The target was an acyl dehydratase from Actinomycetes.

Target sequence: MPDSTYDETNSVWHNTFLGRPLVVGETAERTRTITQDDVDAFAKASGDYNPLHFDDAFIEDSTMFEGRISHGGLIIGAISEVGAQDIPGPGSVFLSVNWRFVAPVYIPDEVVSRVEVLEVRHDKPIAKLKQTVTRSDGQVVLDGEVLTYMSPRKSLVAAAEAEKTS

Starting minibinder sequence: DEEAKAIQEALRSDLRSAGKQMAASLEAAGFEVLSSSETVRRVEAEDGPQFELNLSARVRKKKS

Co-folded model of the target and the binder:
Amino acid sequence: MPDSTYDETNSVWHNTFLGRPLVVGETAERTRTITQDDVDAFAKASGDYNPLHFDDAFIEDSTMFEGRISHGGLIIGAISEVGAQDIPGPGSVFLSVNWRFVAPVYIPDEVVSRVEVLEVRHDKPIAKLKQTVTRSDGQVVLDGEVLTYMSPRKSLVAAAEAEKTS
Amino acid sequence: DEEAKAIQEALRSDLRSAGKQMAASLEAAGFEVLSSSETVRRVEAEDGPQFELNLSARVRKKKS
């Protein structure tokens, strides 16, 4: 925890994973390759066997796509990974999301998922984040904003409540 | 157009799955999910159609 920037009156907003408050403008990103194995696993889990993800003949015959494309759910998973692992980190959950899918991901391909902190509330453990997912050729695939809740650690909340009564 | 419809339907299915995961996560975080909204809207853009997905939940903090 940086000594000069820590505000003890704002301890509920202290990110329990990072050990410090979130800072507007900070970012995190991860790189992931989306493969046919991932598509197969997602289809099994979700029931989504759309031929867009599996059937080369269907795609060539019936669509303008250049090949098999990833499920949108895998792209959502990729950006959710950054949220769950990095910023805000473990214990965070979505309160609302707006995602815009602007291009497909052809498989296999590498995607870069990036999160930026846009706002941090001072009254509740809630932050607004910008999200993007970009494929290997530089094309943005997903652009969005999310409102996320950062679950405070129970021990820190209990300690803060105990101090109030003393 | 038929291609756009197929994409939209696939995204609707994906969003439904994401909504279930969000609801479960909110419940685990101590919230009761009172209602949710899941929409997929086609948006015309210079490079062809885009799709806007919105997912939100109205929640209440659990008492116990």

All structures and binding effects described here came from computational prediction, not from laboratory experiments.

## Candidate 1: M22E and A29S

In the binder's helix, Met22 rested against the target's Phe94, while Ala29 grazed its Val93 and Ser151. The binder was changed by M22E and A29S, and what followed for predicted binding was no net effect. The candidate could not be placed reliably on the target, so the tie said little about either position. The starting design remained the baseline.

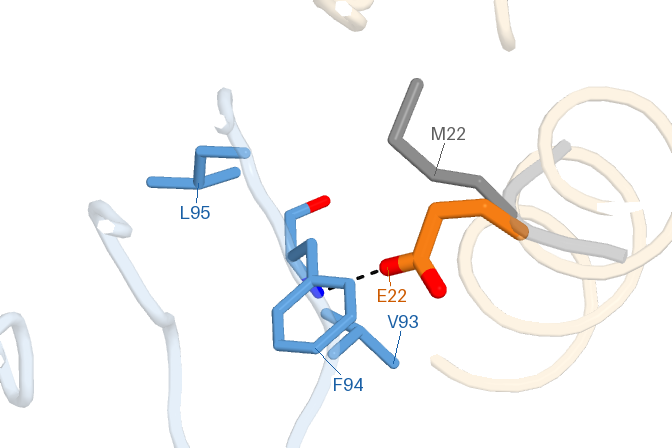
M22E near the target's Val93, Phe94 and Leu95, with the old side chain gray, the new one orange and target residues blue. Here and below, any dashes link polar atoms that lie close in one sampled model; a bond that most other predictions lack is treated as absent in the text.

## Candidate 2: E3H and F51L

The binder's helical Glu3 touched the target's Met64 and Phe65 and hydrogen-bonded to the Met64 backbone. Phe51, in the binder's second strand, paired backbone to backbone with the target's Phe101. There was reason to expect that E3H and F51L together weakened binding. No dependable bound structure emerged, and neither substitution could be singled out. Both were dropped.

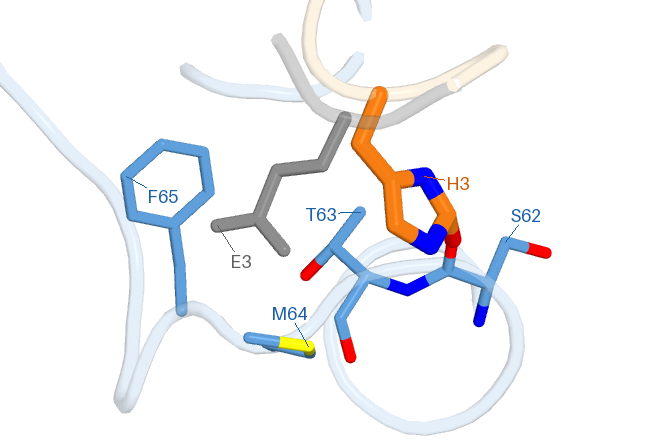
E3H beside target residues Ser62 to Phe65.

## Candidate 3: A6M and F31L

Ala6, in the binder's helix, only brushed the target's Asn50 and Leu52. Phe31, in its first strand, lay against the target's Tyr149. With A6M and F31L in place, the modelled binder plausibly bound better. Met6 reached the target's Phe58, and Leu31 kept the Tyr149 contact. Methionine's long, flexible side chain may have filled space that alanine left empty, although the substitutions were not tested separately. This became the baseline.

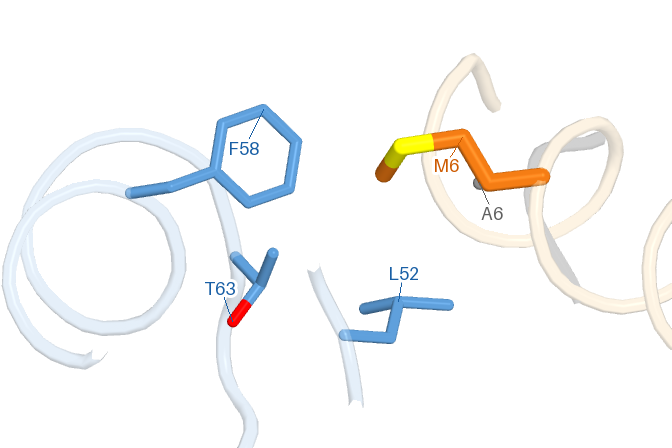
A6M with the target's Leu52, Phe58 and Thr63.

## Candidate 4: L31I

The binder's Leu31, adjoining the target's Tyr149, was changed by L31I. What followed was a large predicted impairment, with no trustworthy binding arrangement. Isoleucine is as hydrophobic as leucine but branches closer to the backbone, so shape may have been the problem. Leu31 stayed.

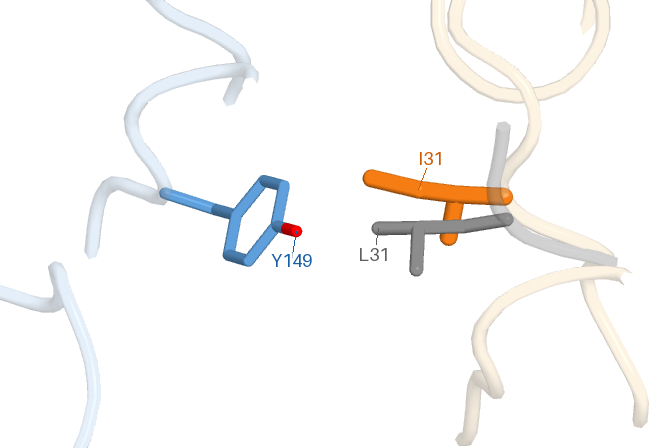
L31I, overlaid on the earlier design's pose, beside the target's Tyr149.

## Candidate 5: V59M

Val59, in the binder's second strand, contacted the target's Leu95. V59M was expected to make binding weaker. Methionine still touched Leu95, so the contacts did not explain the decline, though valine's preference for strands may have mattered. The baseline kept Val59.

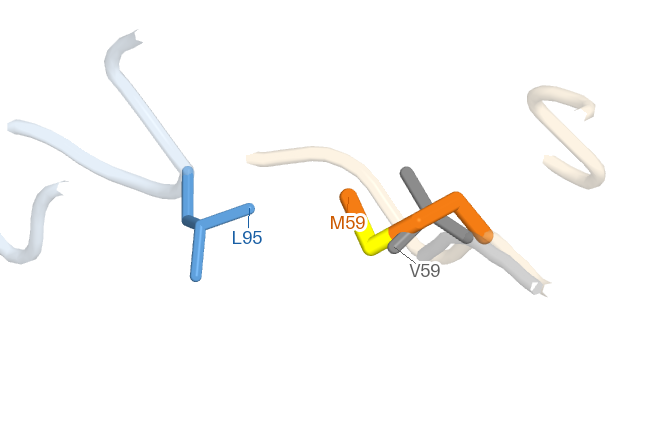
V59M next to the target's Leu95.

## Candidate 6: N54Y

Asn54, also in the binder's second strand, touched and hydrogen-bonded to the target's Asn98. With N54Y in place, the model suggested poorer binding. Tyrosine merely skimmed the target's Val97 and Asn98, and the binder's Glu52 lost its own hydrogen bond to Asn98. The bulky ring probably disrupted a small polar network, and it was not retained.

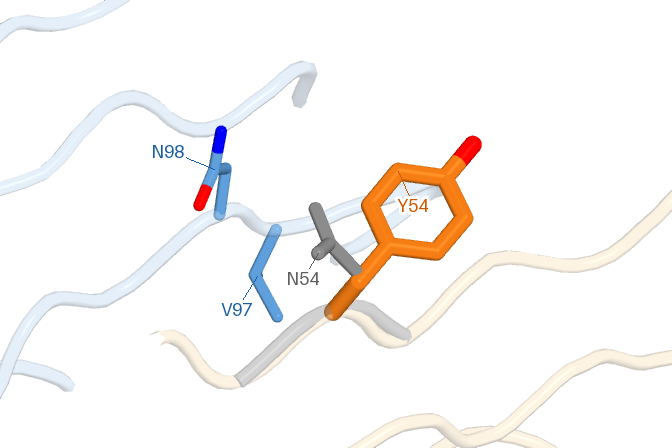
N54Y opposite the target's Val97 and Asn98.

## Candidate 7: E3A

The binder's Glu3 lay along the target's loop residues Thr63, Met64 and Phe65, still hydrogen-bonding to the Met64 backbone. It was changed by E3A, and predicted binding was enhanced. Alanine touched only Thr63, so fewer contacts accompanied a better result. A small side chain may have let the helix settle against the loop without the cost of shielding a charge from water. E3A joined the baseline.

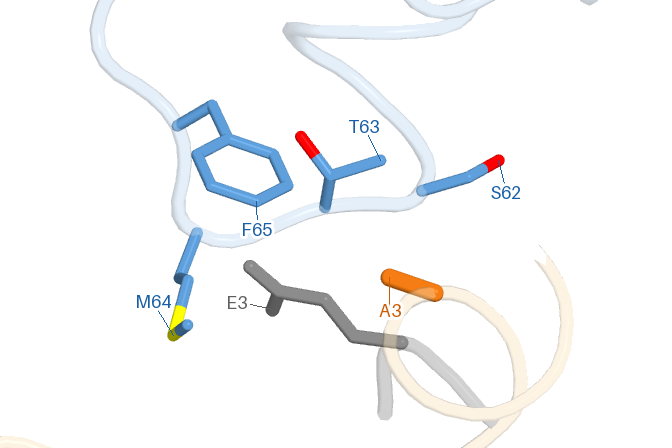
E3A alongside target residues Ser62 to Phe65.

## Candidate 8: A18V

Ala18, midway along the binder's helix, had no consistent target partner. There was reason to expect that A18V strengthened binding. Valine met the target's Phe94 and Trp99, and its additional methyl groups probably filled a hydrophobic gap beside those rings. The binder's Glu52 also gained contact with the target's Arg100. Val18 was carried forward.

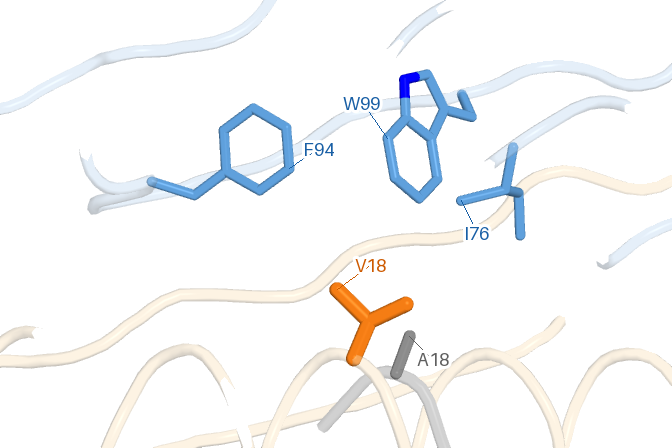
A18V among the target's Ile76, Phe94 and Trp99.

## Candidate 9: A23K

The binder's helical Ala23 likewise made no lasting target contact. With A23K in place, the modelled binder plausibly bound about as well. Lysine found no partner either, probably because it pointed into solvent, where charge is easily accommodated. The baseline stood.

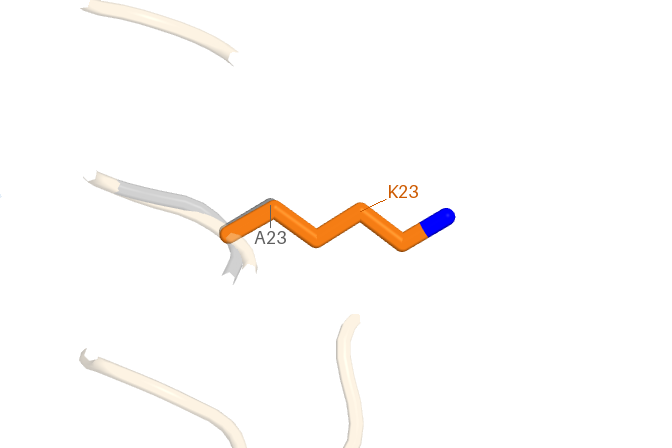
A23K, with no target residue near enough to draw.

## Candidate 10: L26I

Leu26, late in the binder's helix, sat against the target's Val93 and Leu95. It was changed by L26I, and predicted binding was impaired. Isoleucine kept Leu95 but lost Val93, while the binder's Leu15 parted from the target's Trp99. Branching near the backbone may have shifted how the helix lay. Leu26 was retained.

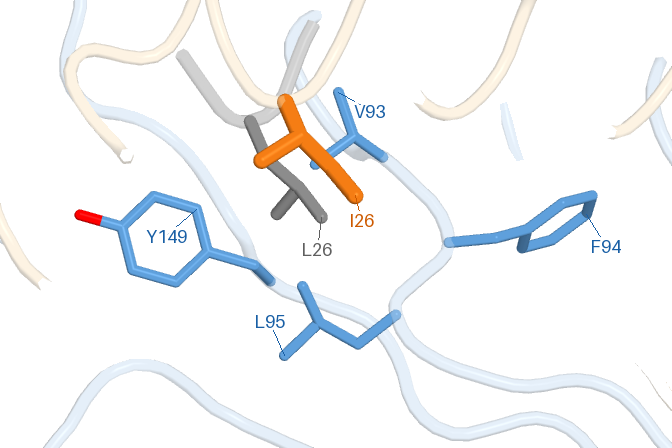
L26I near the target's Val93, Phe94, Leu95 and Tyr149.

## Candidate 11: L15Q and E52F

The binder's helical Leu15 leaned on the target's Trp99. Glu52, in its second strand, hydrogen-bonded to the target's Asn98 and touched Arg100. L15Q with E52F was expected to make binding much weaker. Gln15 had no stable target contact, and Phe52 stayed beside Arg100 without the hydrogen bond. The pair put a polar group at a hydrophobic site and an aromatic ring at a polar one, and either mismatch could have been responsible. Neither was kept.

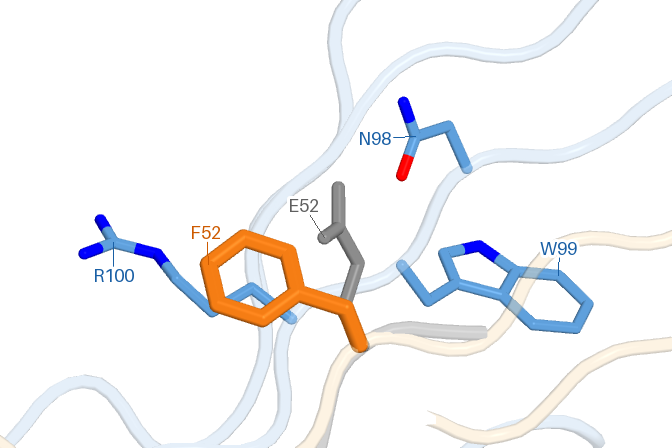
E52F facing the target's Asn98, Trp99 and Arg100.

## Candidate 12: L55F

Leu55, in the binder's second strand, shared a backbone hydrogen bond with the target's Val97. With L55F in place, the prediction pointed to worse binding. That bond survived, but the binder's Ile7, Leu15 and Met22 lost the target's Leu52, Trp99 and Leu95, respectively. Despite some new contacts from its Met6 and Asp14, the helix seemed to have been displaced by the larger ring. Leu55 remained.

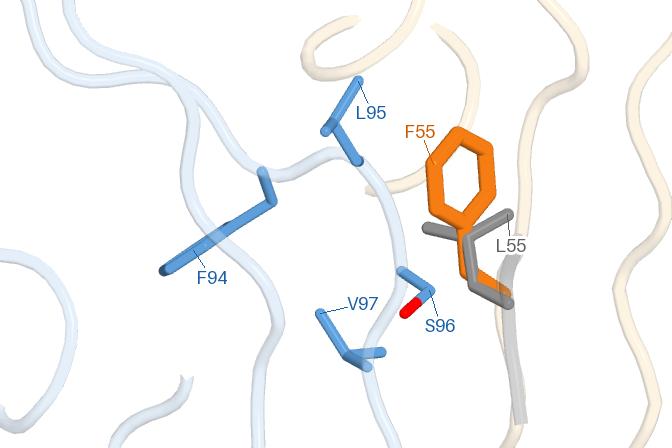
L55F beside target residues Phe94 to Val97.

## Candidate 13: K5R, A10G and S35D

The binder's helical Lys5 and first-strand Ser35 had no regular target contacts, and its helical Ala10 lightly touched the target's Asp48. The binder was changed by K5R, A10G and S35D, and what followed was a predicted enhancement. Gly10 still only grazed Asp48, and the other two remained unengaged. The contacts offered no explanation, and no single substitution could be credited. All three entered the baseline.

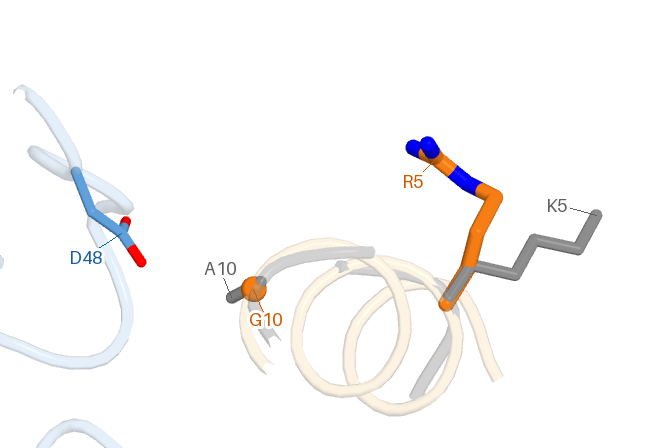
A10G and K5R, shown with the target's Asp48.

## Candidate 14: Q50I

Gln50, in the binder's second strand, adjoined the target's Val102. There was reason to expect that Q50I made binding neither stronger nor weaker. Isoleucine kept that contact, while the binder's Glu52 lost its hydrogen bond to the target's Asn98. Any hydrophobic benefit may have been offset by this loss. Gln50 stayed.

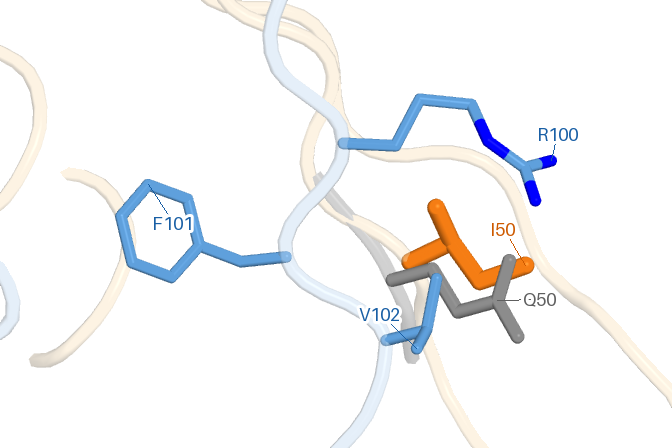
Q50I near the target's Arg100, Phe101 and Val102.

## Candidate 15: M22T and L31Y

The binder's Met22 spanned the target's Phe94 and Leu95, and its Leu31 met the target's Tyr149. With M22T and L31Y in place, the modelled binder plausibly bound worse. Tyr31 added a hydrogen bond to Tyr149, but both the shorter Thr22 and the binder's Val59 lost Leu95. Uncovering that leucine may have outweighed the new bond, although the effects could not be separated. Both substitutions were discarded.

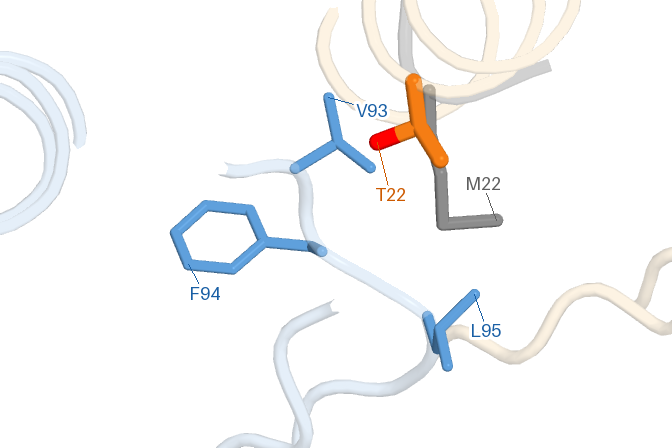
M22T with the target's Val93, Phe94 and Leu95.

## Candidate 16: A3S

The binder's Ala3, now touching the target's Leu52 and Thr63, was changed by A3S. Predicted binding showed no net change. Serine kept both contacts, suggesting that small size mattered more here than polarity. The baseline kept alanine.

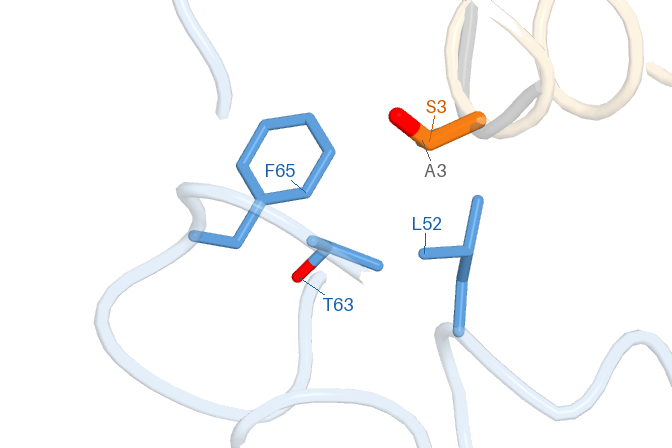
A3S among the target's Leu52, Thr63 and Phe65.

## Candidate 17: A3Q, V18I and L26Y

Along the binder's helix, Ala3 touched the target's Leu52 and Thr63, Val18 its Phe94 and Trp99, and Leu26 its Val93 and Leu95. A3Q, V18I and L26Y together were expected to weaken binding greatly. Gln3 traded Leu52 for Phe65, Ile18 traded Phe94 for Ile76, and Tyr26 lost Leu95 while hydrogen-bonding to the Phe94 backbone. Enlarging all three side chains may have pushed the helix out of position, with individual contributions unknown. None was adopted.

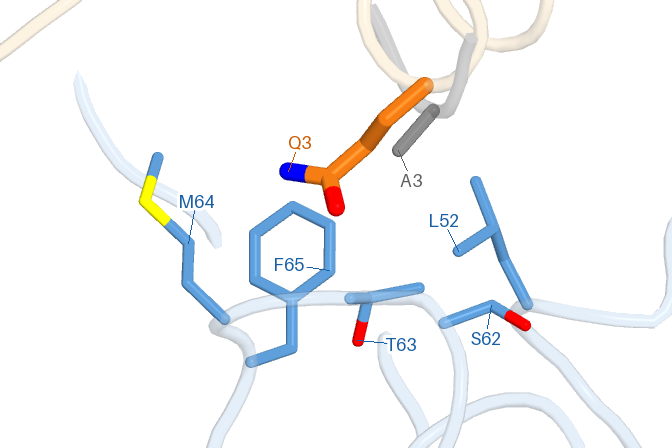
A3Q beside the target's Leu52 and Ser62 to Phe65.

## Candidate 18: D14R

The binder's helical Asp14 touched the target's Gly73 and hydrogen-bonded to its backbone. With D14R in place, the model suggested similar binding. Arginine kept the contact without the bond, and the binder's Val18 lost the target's Phe94. Reversing the charge might have eased repulsion from the target's Asp48, offsetting those losses. Asp14 remained.

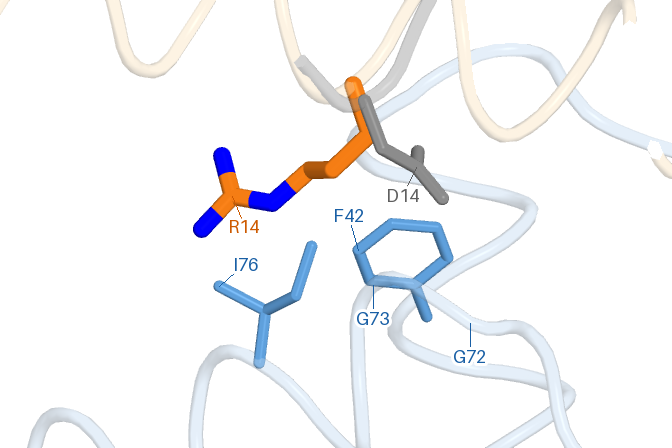
D14R near the target's Phe42, Gly72, Gly73 and Ile76.

## Candidate 19: A29V

Ala29, at the end of the binder's helix, skimmed the target's Tyr149 and Ser151. It was changed by A29V, with no net effect on predicted binding. Valine engaged both more fully, but the binder's Val18 again lost the target's Phe94, perhaps cancelling the gain. The baseline was unchanged.

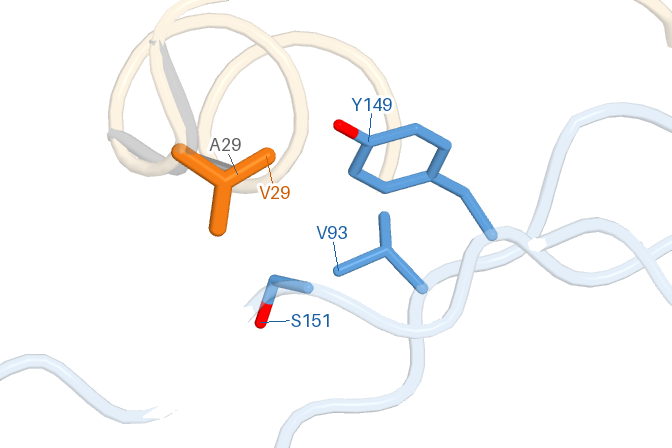
A29V with the target's Val93, Tyr149 and Ser151.

## What the predictions favored

Candidate 13 was the best design, carrying E3A, K5R, A6M, A10G, A18V, F31L and S35D. It was predicted to bind far better than the starting design, with a confidently modelled interface.

Final sequence: DEAARMIQEGLRSDLRSVGKQMAASLEAAGLEVLDSSETVRRVEAEDGPQFELNLSARVRKKKS

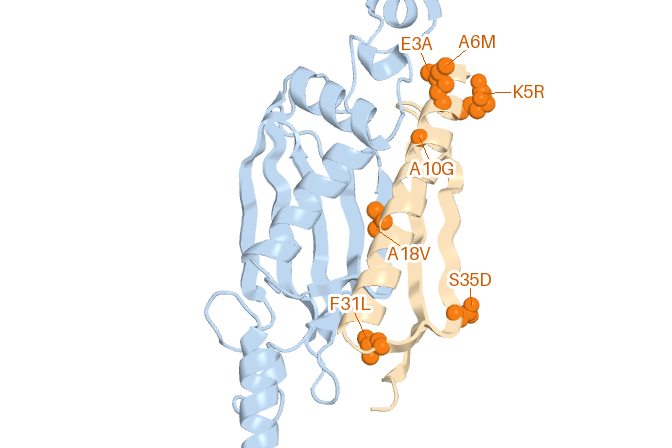
The final complex, with the target pale blue, the binder pale orange and side chains differing from the start as orange spheres.

The predictions favored a binder strand pairing its backbone, through Phe51, Leu53, Leu55 and Ala57, with the target's Phe101, Trp99, Val97 and Leu95. Along that strand, they preferred polar Glu52 and Asn54 facing the target's Asn98, leucine at 55 and compact valine at 59.

They also favored a closely fitted hydrophobic helix face. The binder's Met6 and Ile7 covered the target's Leu52 region, and its Leu11, Leu15 and Val18 met the target's Phe101, Trp99 and Phe94. Its Met22 and Leu26 covered the target's Val93 to Leu95, with Leu31 from the first strand against Tyr149. Binder position 3 was best kept small, while positions 14, 23, 29 and 50 tolerated the alternatives tried.

The substitutions to avoid, by these predictions, were isoleucine at binder positions 26 and 31, methionine at 59, and aromatic rings at 54 and 55. More tentatively, since these came in combinations, the predictions disfavored losing hydrophobicity at 15 together with polarity at 52, or enlarging several fitted helix side chains at once.